# Reading a minibinder's interface with stalk-specific protein B

A tyrosine on a loop of stalk-specific protein B, from Dictyostelium discoideum, offers a broad aromatic ring for a helix to lean against. This protein is our target, and the binder is a 91-residue minibinder. All structures and binding outcomes here come from computation, and none has been measured.

Target sequence: SFPYQCGPYSCQFGQVCRIDNGVSNCIPINDCHEVSLSTKVVGTWVDGSRGNKRFTQYDITITNNLNTNIKQIYIATDYTLRLRDHSNNSIWNVNLLPNGILTLPSYQPSINAHASFTFGLIIEGTQPANLNVLSVSF

Starting binder: NFLHLKKLSEKQLKEQLAEARKQLTPKQRKAFDEFKDEFLEVMLKIQNGEEVSEERLEKLERKIVKNDMKILKVMAQMLRFQMRQNQLAQQ

The predicted pose of the binder on its target:
Amino acid sequence: SFPYQCGPYSCQFGQVCRIDNGVSNCIPINDCHEVSLSTKVVGTWVDGSRGNKRFTQYDITITNNLNTNIKQIYIATDYTLRLRDHSNNSIWNVNLLPNGILTLPSYQPSINAHASFTFGLIIEGTQPANLNVLSVSF
Amino acid sequence: NFLHLKKLSEKQLKEQLAEARKQLTPKQRKAFDEFKDEFLEVMLKIQNGEEVSEERLEKLERKIVKNDMKILKVMAQMLRFQMRQNQLAQQ
């Protein structure tokens, strides 16, 4: 794997960088119960103005399973994030960084304990994007 | 805190791929062995800041997704992250 830096540690592939009040450790993604991602289909349609392409709108919900606030989360994407376009009409309520990482928008500094945060995507086709948590800070 | 990818030697990358391969089924291993050398070459180039086309990386990603190689999906996502970081550094 490409290890990535998690404080003094290097996380391996299949691990999440868990940062608990500045204390970092790498945990297997299957052991990361602090946060979960879920995907809901909102609708699907064919857009005649875009070459009769099929698009699907998804709500992506980040759920904080902790007794404390999530201060930061980084979510990896890949080529499966086939956004209709990069405008705020096609991806909203989330910050897509130039490096392809999704993170909380500036106006959402945290996700409260046991709360959820939902953002939206419009993607070409009917297959959801592959999204994986890379790090979570609380 | 920024996510920072660590540079690995070619030997270390081969070891990482060998470990990932152990998590694959026999059918998946057979498919992976057909492109593992290309995947390693792309990993080395991207890690060293060398240019790799979007098409070249996506071709590998499609093979990984087609064969449901879960651990390699994560590896490919991190590789794409690094490729984007390299592109931003050149601007």
């Amino acid at each position: 794997s490409f290890p990535y830096q998690c404080g003094p540690y290097s996380c391996q592939f299949g691990q999440v960088c868990r940062i608990d009040n500045g204390v970092s450790n790498c945990i297997p993604i299957n052991d990361c119960h602090e946060v979960s991602l879920s995907t809901k289909v909102v609708g699907t349609w064919v857009d005649g103005s875009r070459g009769n392409k099929r698009f699907t709108q998804y709500d992506i919900t980040i759920t904080n399973n902790l007794n404390t606030n999530i201060k930061q989360i980084y979510i990896a994407t890949d080529y499966t994030l086939r956004l209709r376009d990069h405008s705020n009409n096609s991806i909203w309520n989330v910050n897509l960084l130039p490096n392809g990482i999704l993170t909380l928008p500036s106006y959402q500094p945290s996700i409260n304990a046991h709360a959820s945060f939902t953002f939206g995507l419009i993607i070409e086709g009917t297959q959801p994007a592959n999204l994986n948590v890379l790090s979570v800070s609380f | 805190n920024f996510l920072h990818l660590k540079k690995l030697s070619e030997k270390q990358l081969k070891e990482q791929l060998a470990e990932a391969r152990k998590q694959l089924t026999p059918k998946q291993r057979k498919a992976f062995d057909e492109f593992k050398d290309e995947f390693l070459e792309v990993m080395l180039k991207i890690q060293n800041g060398e240019e790799v086309s979007e098409e070249r990386l996506e071709k590998l990603e499609r093979k990984i997704v087609k064969n449901d190689m879960k651990i390699l999906k994560v590896m490919a996502q991190m590789l794409r992250f690094q490729m984007r970081q390299n592109q931003l550094a050149q601007q």

That tyrosine is target Y79, and the binder's helix 3 rests on it. Helix 4 crosses a wider surface that includes target F13, D78, N99 and I101, while the binder's N-terminal loop runs beside the strand carrying target Y4 and Q5. Each candidate makes one or more swaps in the baseline, the best design so far, and its swaps are carried forward only if it takes that place.

## The Y79 loop and the Y4 strand

Q: What does E61→M, in the binder's helix 3, do?

A: It is expected to hurt badly. Binder E61 lies against target Y79, and with methionine there the binder has no reliable placement. Both side chains could cover a ring, so the charged tip may be what matters, perhaps by keeping this side of the helix suited to water.

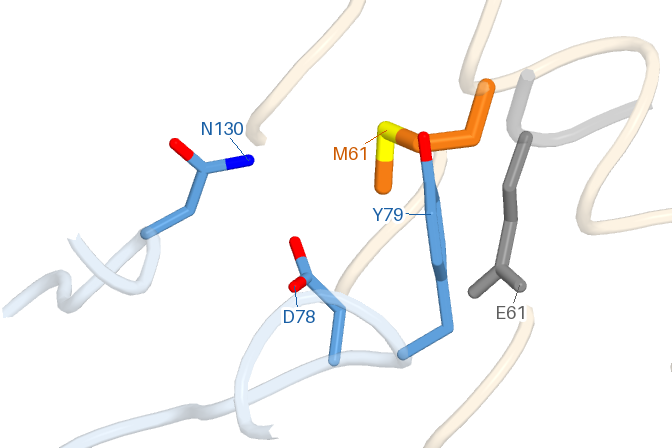
Binder swap E61→M near target D78, Y79 and N130, with the old side chain gray, the new one orange and target residues blue. Each close-up shows one of several predicted models, with close polar atoms joined by dashes; only those that persist from model to model count as bonds in the text.

Q: How do H4→N and K6→P in the N-terminal loop fare with R80→M in helix 4?

A: The candidate is predicted to bind far worse. In the baseline, binder H4 shares a backbone hydrogen bond with target Q5, binder K6 grazes target P3, Q5 and S10, and binder R80 leans on target D78. No dependable arrangement emerges afterward. Proline removes a backbone hydrogen bond donor and methionine removes a positive charge beside an aspartate, so either could contribute.

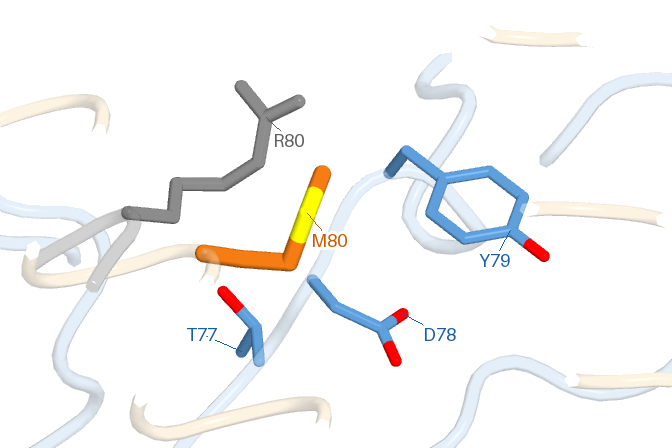
Binder swap R80→M beside target T77, D78 and Y79.

Q: What if H4→N comes with its loop neighbor L5→F and with V74→E in helix 4?

A: This combination underperforms in silico. Binder N4 keeps the backbone bond to target Q5, and binder F5 reaches target F2 as well as Y4. Binder E74 hydrogen bonds to the backbone of target G14, which valine only brushed. These gains do not explain the result, although placing a charge near target F13 may carry a cost.

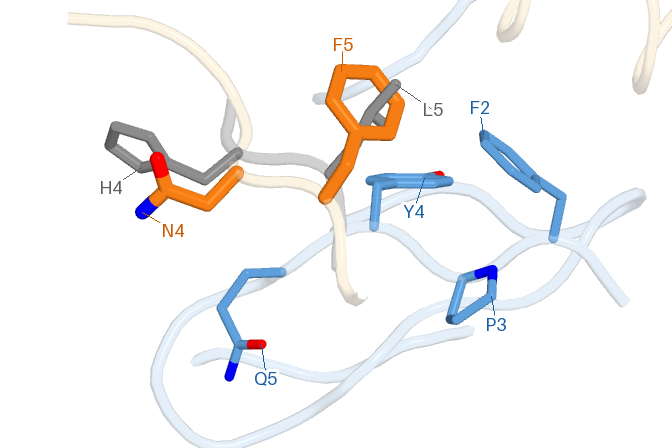
Binder swaps L5→F and H4→N along target F2, P3, Y4 and Q5.

Q: What comes of K6→I alone, in the same loop?

A: It is expected to help slightly, and it becomes the baseline. Where lysine made only glancing contact, binder I6 settles against target P3 and S10 and forms a backbone hydrogen bond with P3. Isoleucine branches close to the backbone and favors extended conformations, which plausibly helps the loop line up with the target chain.

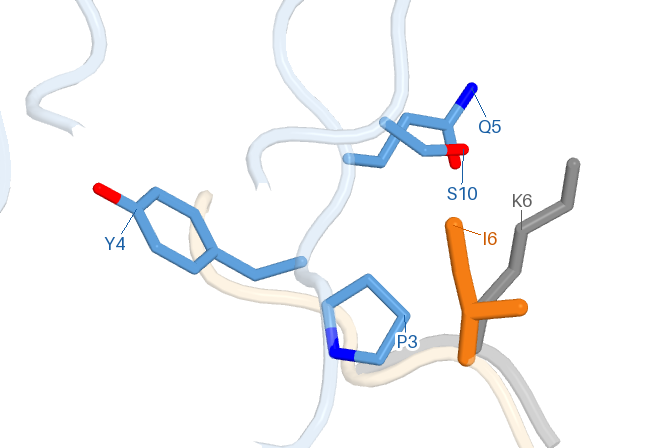
Binder swap K6→I beside target P3, Y4, Q5 and S10.

## The helical faces and the adjoining loop

Q: Does L60→I in helix 3 change anything?

A: It is predicted to be tolerated, with about the same result, so the baseline stays. Neither side chain holds a steady contact with the target. Elsewhere, binder I6 trades target P3 for target F2, and binder Q16 gains a hydrogen bond to target S1. Such shifts may simply cancel.

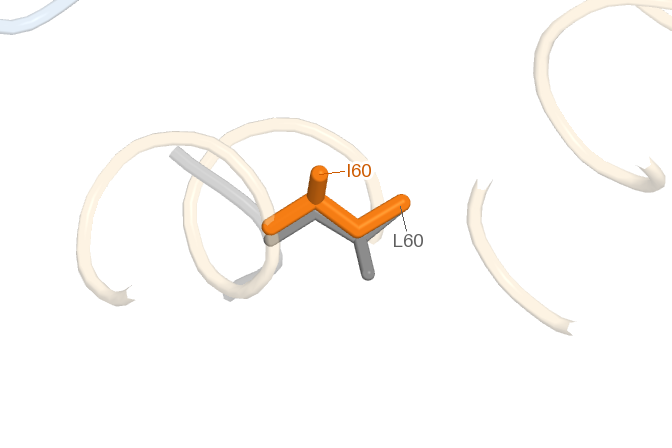
Binder swap L60→I, with no target residue near enough to draw.

Q: How about E19→W and Q23→E in helix 1, together with E61→M?

A: The set is predicted to be severely damaging. Binder E19 and Q23 have no lasting target contact, whereas E61 meets target Y79, and the altered binder finds no trustworthy position. E61→M does the same alone, so it could account for the loss, and the helix 1 swaps fail to rescue it.

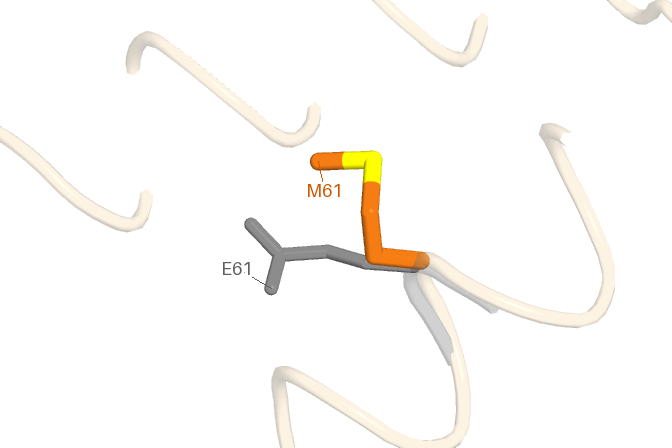
Binder swap E61→M, with the old binder laid onto the new pose and no target residue near enough to draw.

Q: What follows from H4→L in the loop, plus M75→F and L88→E in helix 4?

A: The candidate underperforms by a wide margin in silico. Beforehand, binder H4 pairs with target Q5, binder M75 touches target S1 and F13, and binder L88 covers target P98 and N99. The new complex is too uncertain to read. A bulky ring at 75 or a charge at 88 might disrupt packing, but no swap is tested alone.

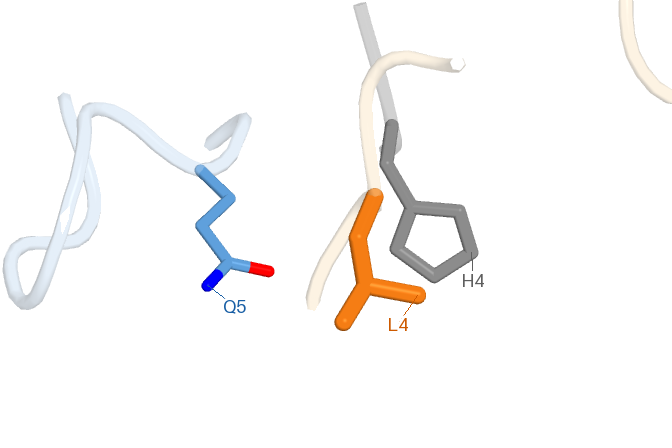
Binder swap H4→L next to target Q5.

Q: Where do Q16→E, R62→K and L79→A, in helices 1, 3 and 4, lead?

A: They are expected to hurt. Binder K62 still meets target Y79, and binder A79 still meets target F2. Binder E16 stays against target F13 but loses glutamine's hydrogen bond to target Q12, perhaps because a carboxylate cannot donate one. The salt bridge from binder E58 to target R82 also disappears, so the cause remains open.

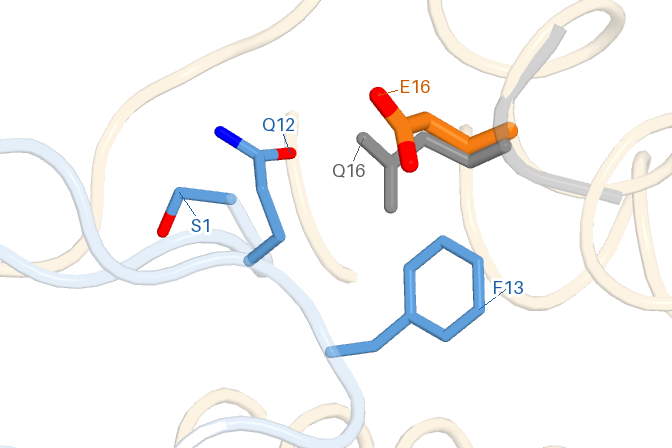
Binder swap Q16→E near target S1, Q12 and F13.

Q: What happens with Q16→T in helix 1 and Q77→Y and M78→F in helix 4?

A: This candidate is predicted to bind worse, and its placement is unresolved. In the baseline, binder Q16 bonds to target Q12, and binder M78 fits against target Y4 and L134. Binder Q77 hydrogen bonds to target D78, N132 and the backbone of N130. Its amide can both donate and accept in a small space, an arrangement tyrosine probably cannot copy, though the other swaps may contribute.

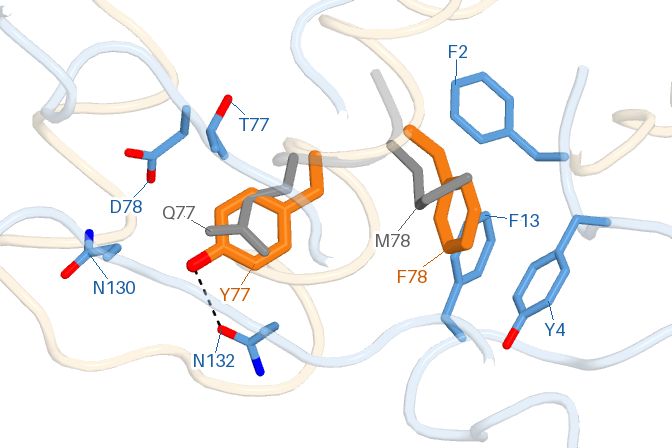
Binder swaps Q77→Y and M78→F among target F2, Y4, F13, D78, N130 and N132.

Q: And H4→S in the loop, with Q23→N in helix 1 and R62→K in helix 3?

A: The candidate performs about the same in silico and is not kept. Binder S4 preserves the bond to target Q5, which uses backbone atoms and so need not depend on histidine. Binder N23 remains without a steady contact. Binder K62, like arginine, lies on target Y79 close to the positive charge of target R82.

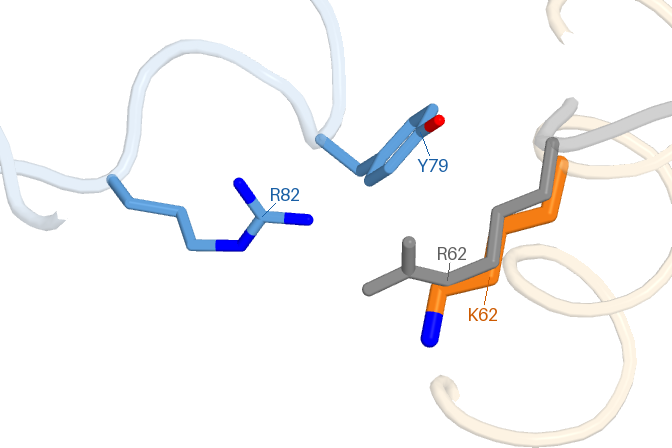
Binder swap R62→K beside target Y79 and R82.

## Around N99, I101 and the neighboring strands

Q: What is the effect of F81→I alone, in helix 4?

A: It outperforms the baseline in silico and is carried forward. Binder I81 touches target N99 and I101, just as phenylalanine did. New contacts appear elsewhere, including binder K70 with target I29 and binder M78 with target S1, while the salt bridge to target R82 is lost. The smaller side chain may let the helix seat more comfortably.

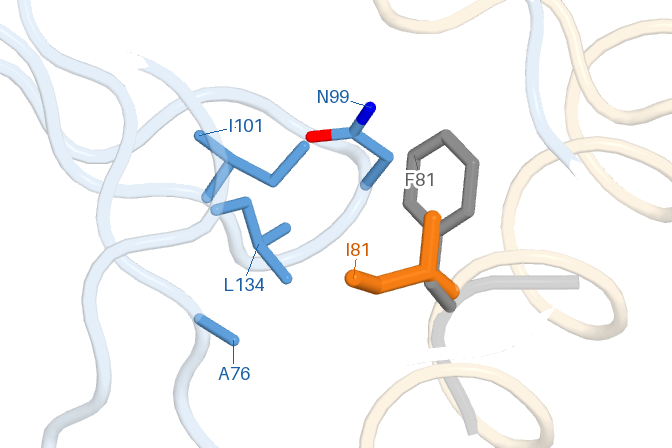
Binder swap F81→I among target A76, N99, I101 and L134.

Q: How do L5→F and I6→P in the loop combine with Q77→V in helix 4?

A: The result is predicted to bind worse, though with some doubt. Binder F5 keeps leucine's partners, target F2 and Y4. Binder P6 touches target Y4 but gives up target P3 and S10, including the backbone bond. Binder V77 stays against target A76 and D78 without glutamine's hydrogen bonds. Lost bonding at either position is a reasonable explanation.

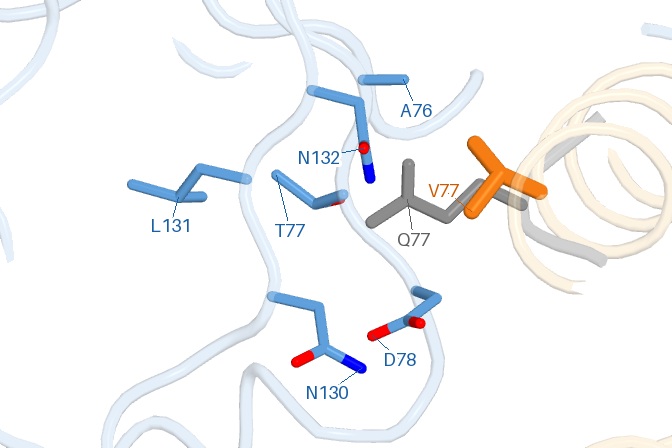
Binder swap Q77→V near target A76, T77, D78, N130 and N132.

Q: What does I81→Y do in helix 4?

A: It is predicted to be damaging, so isoleucine stays. Binder Y81 meets the same target residues, N99 and I101, but binder L3 loses target I101 and binder K70 loses target I29. With both phenylalanine and tyrosine trailing isoleucine, this spot seems to prefer a compact aliphatic group to a ring.

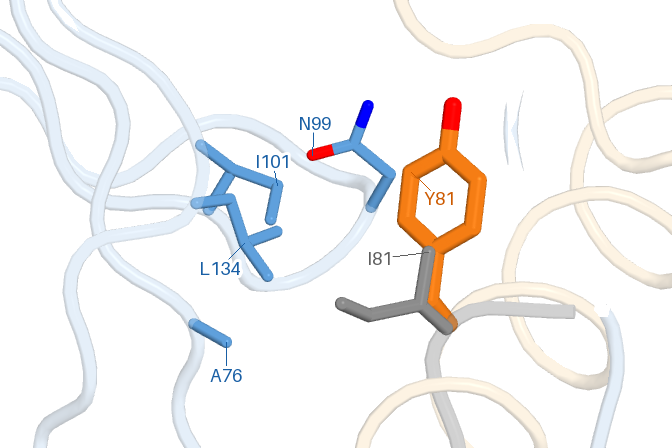
Binder swap I81→Y among target A76, N99, I101 and L134.

Q: What about F2→P in the binder's loop, K45→A in helix 2 and L79→A in helix 4?

A: Together they are predicted to be advantageous, and all enter the baseline. Binder F2 only skimmed target Y74 and N99, whereas P2 rests on target L97. Binder A79 sits against target F2, which leucine now scarcely reached, and position 45 has no steady contact either way. Smaller side chains may allow a closer fit, but L79→A also appears in an earlier losing candidate and cannot take the credit alone.

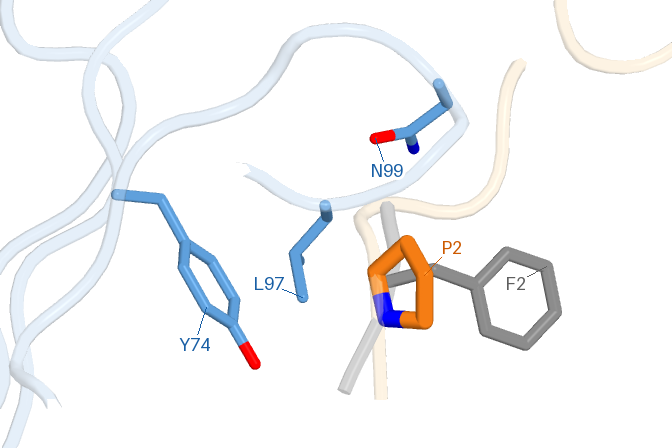
Binder swap F2→P near target Y74, L97 and N99.

## The surface formed by F2, F13 and L134

Q: How does the binder respond to L3→F in the loop, R62→K in helix 3 and A79→G in helix 4?

A: The swaps are predicted to be tolerated without a gain, leaving the baseline unchanged. Binder F3 adds target Y74 and I101 to leucine's partners, Y4 and L134, while binder G79 nearly loses target F2. Binder K62 remains on target Y79. Packing gained in one place may offset packing lost in another.

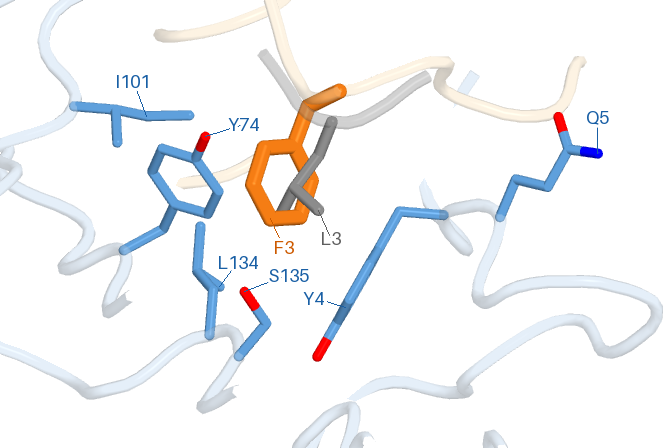
Binder swap L3→F among target Y4, Y74, I101 and L134.

Q: What results from L8→I in the loop, with V74→L and M75→Q in helix 4?

A: The candidate is predicted to bind better and becomes the baseline. Binder I8 keeps target P3. Binder position 74 shifts from target F13 to L134, and binder Q75 retains target F13 while releasing S1. Binder L13 also arrives on target F13 as I71 leaves it. Leucine's longer nonpolar reach at 74 may help, though its effect is not isolated.

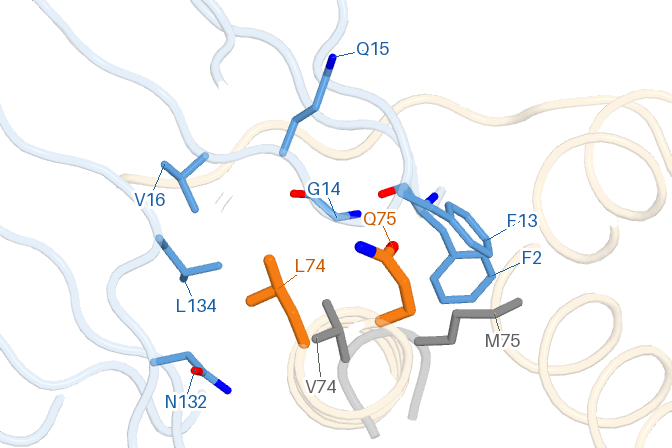
Binder swaps V74→L and M75→Q near target F2, F13, G14, N132 and L134.

## The whole interface

That last candidate is the overall best. It carries F2→P, K6→I, L8→I, K45→A, V74→L, M75→Q, L79→A and F81→I, and it is predicted to bind far better than the start, with a confidently modelled interface.

Final binder: NPLHLIKISEKQLKEQLAEARKQLTPKQRKAFDEFKDEFLEVMLAIQNGEEVSEERLEKLERKIVKNDMKILKLQAQMARIQMRQNQLAQQ

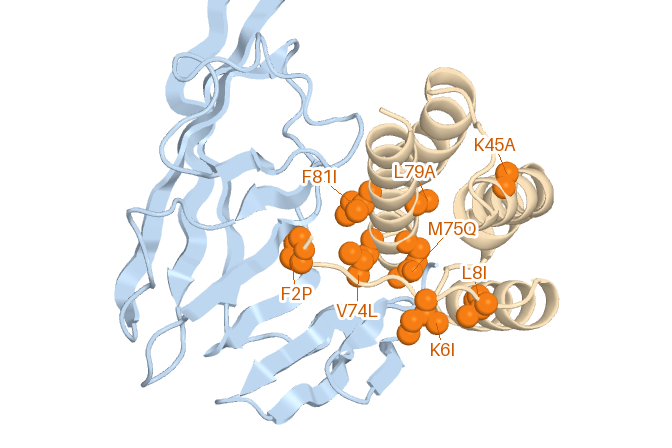
The whole final complex, with the target pale blue, the binder pale orange and side chains that differ from the start as orange spheres.

The predictions favor an extended binder loop whose positions 4 and 6 make backbone bonds to target Q5 and P3. Isoleucine suits position 6, and histidine or serine can serve at 4. Along helix 4, they favor nonpolar side chains at 74 and 78 against target L134, and compact isoleucine at 81 against target N99 and I101.

They also favor keeping polar residues: binder Q77 bonded to target D78, N130 and N132, binder Q16 beside target Q12 and F13, and binder E61 on target Y79. The clearest things to avoid, each shown by single swaps, are methionine at 61 and phenylalanine or tyrosine at 81. Proline at 6, glutamate at 74 and replacements for Q16 or Q77 also look unfavorable, but that evidence comes only from combined swaps.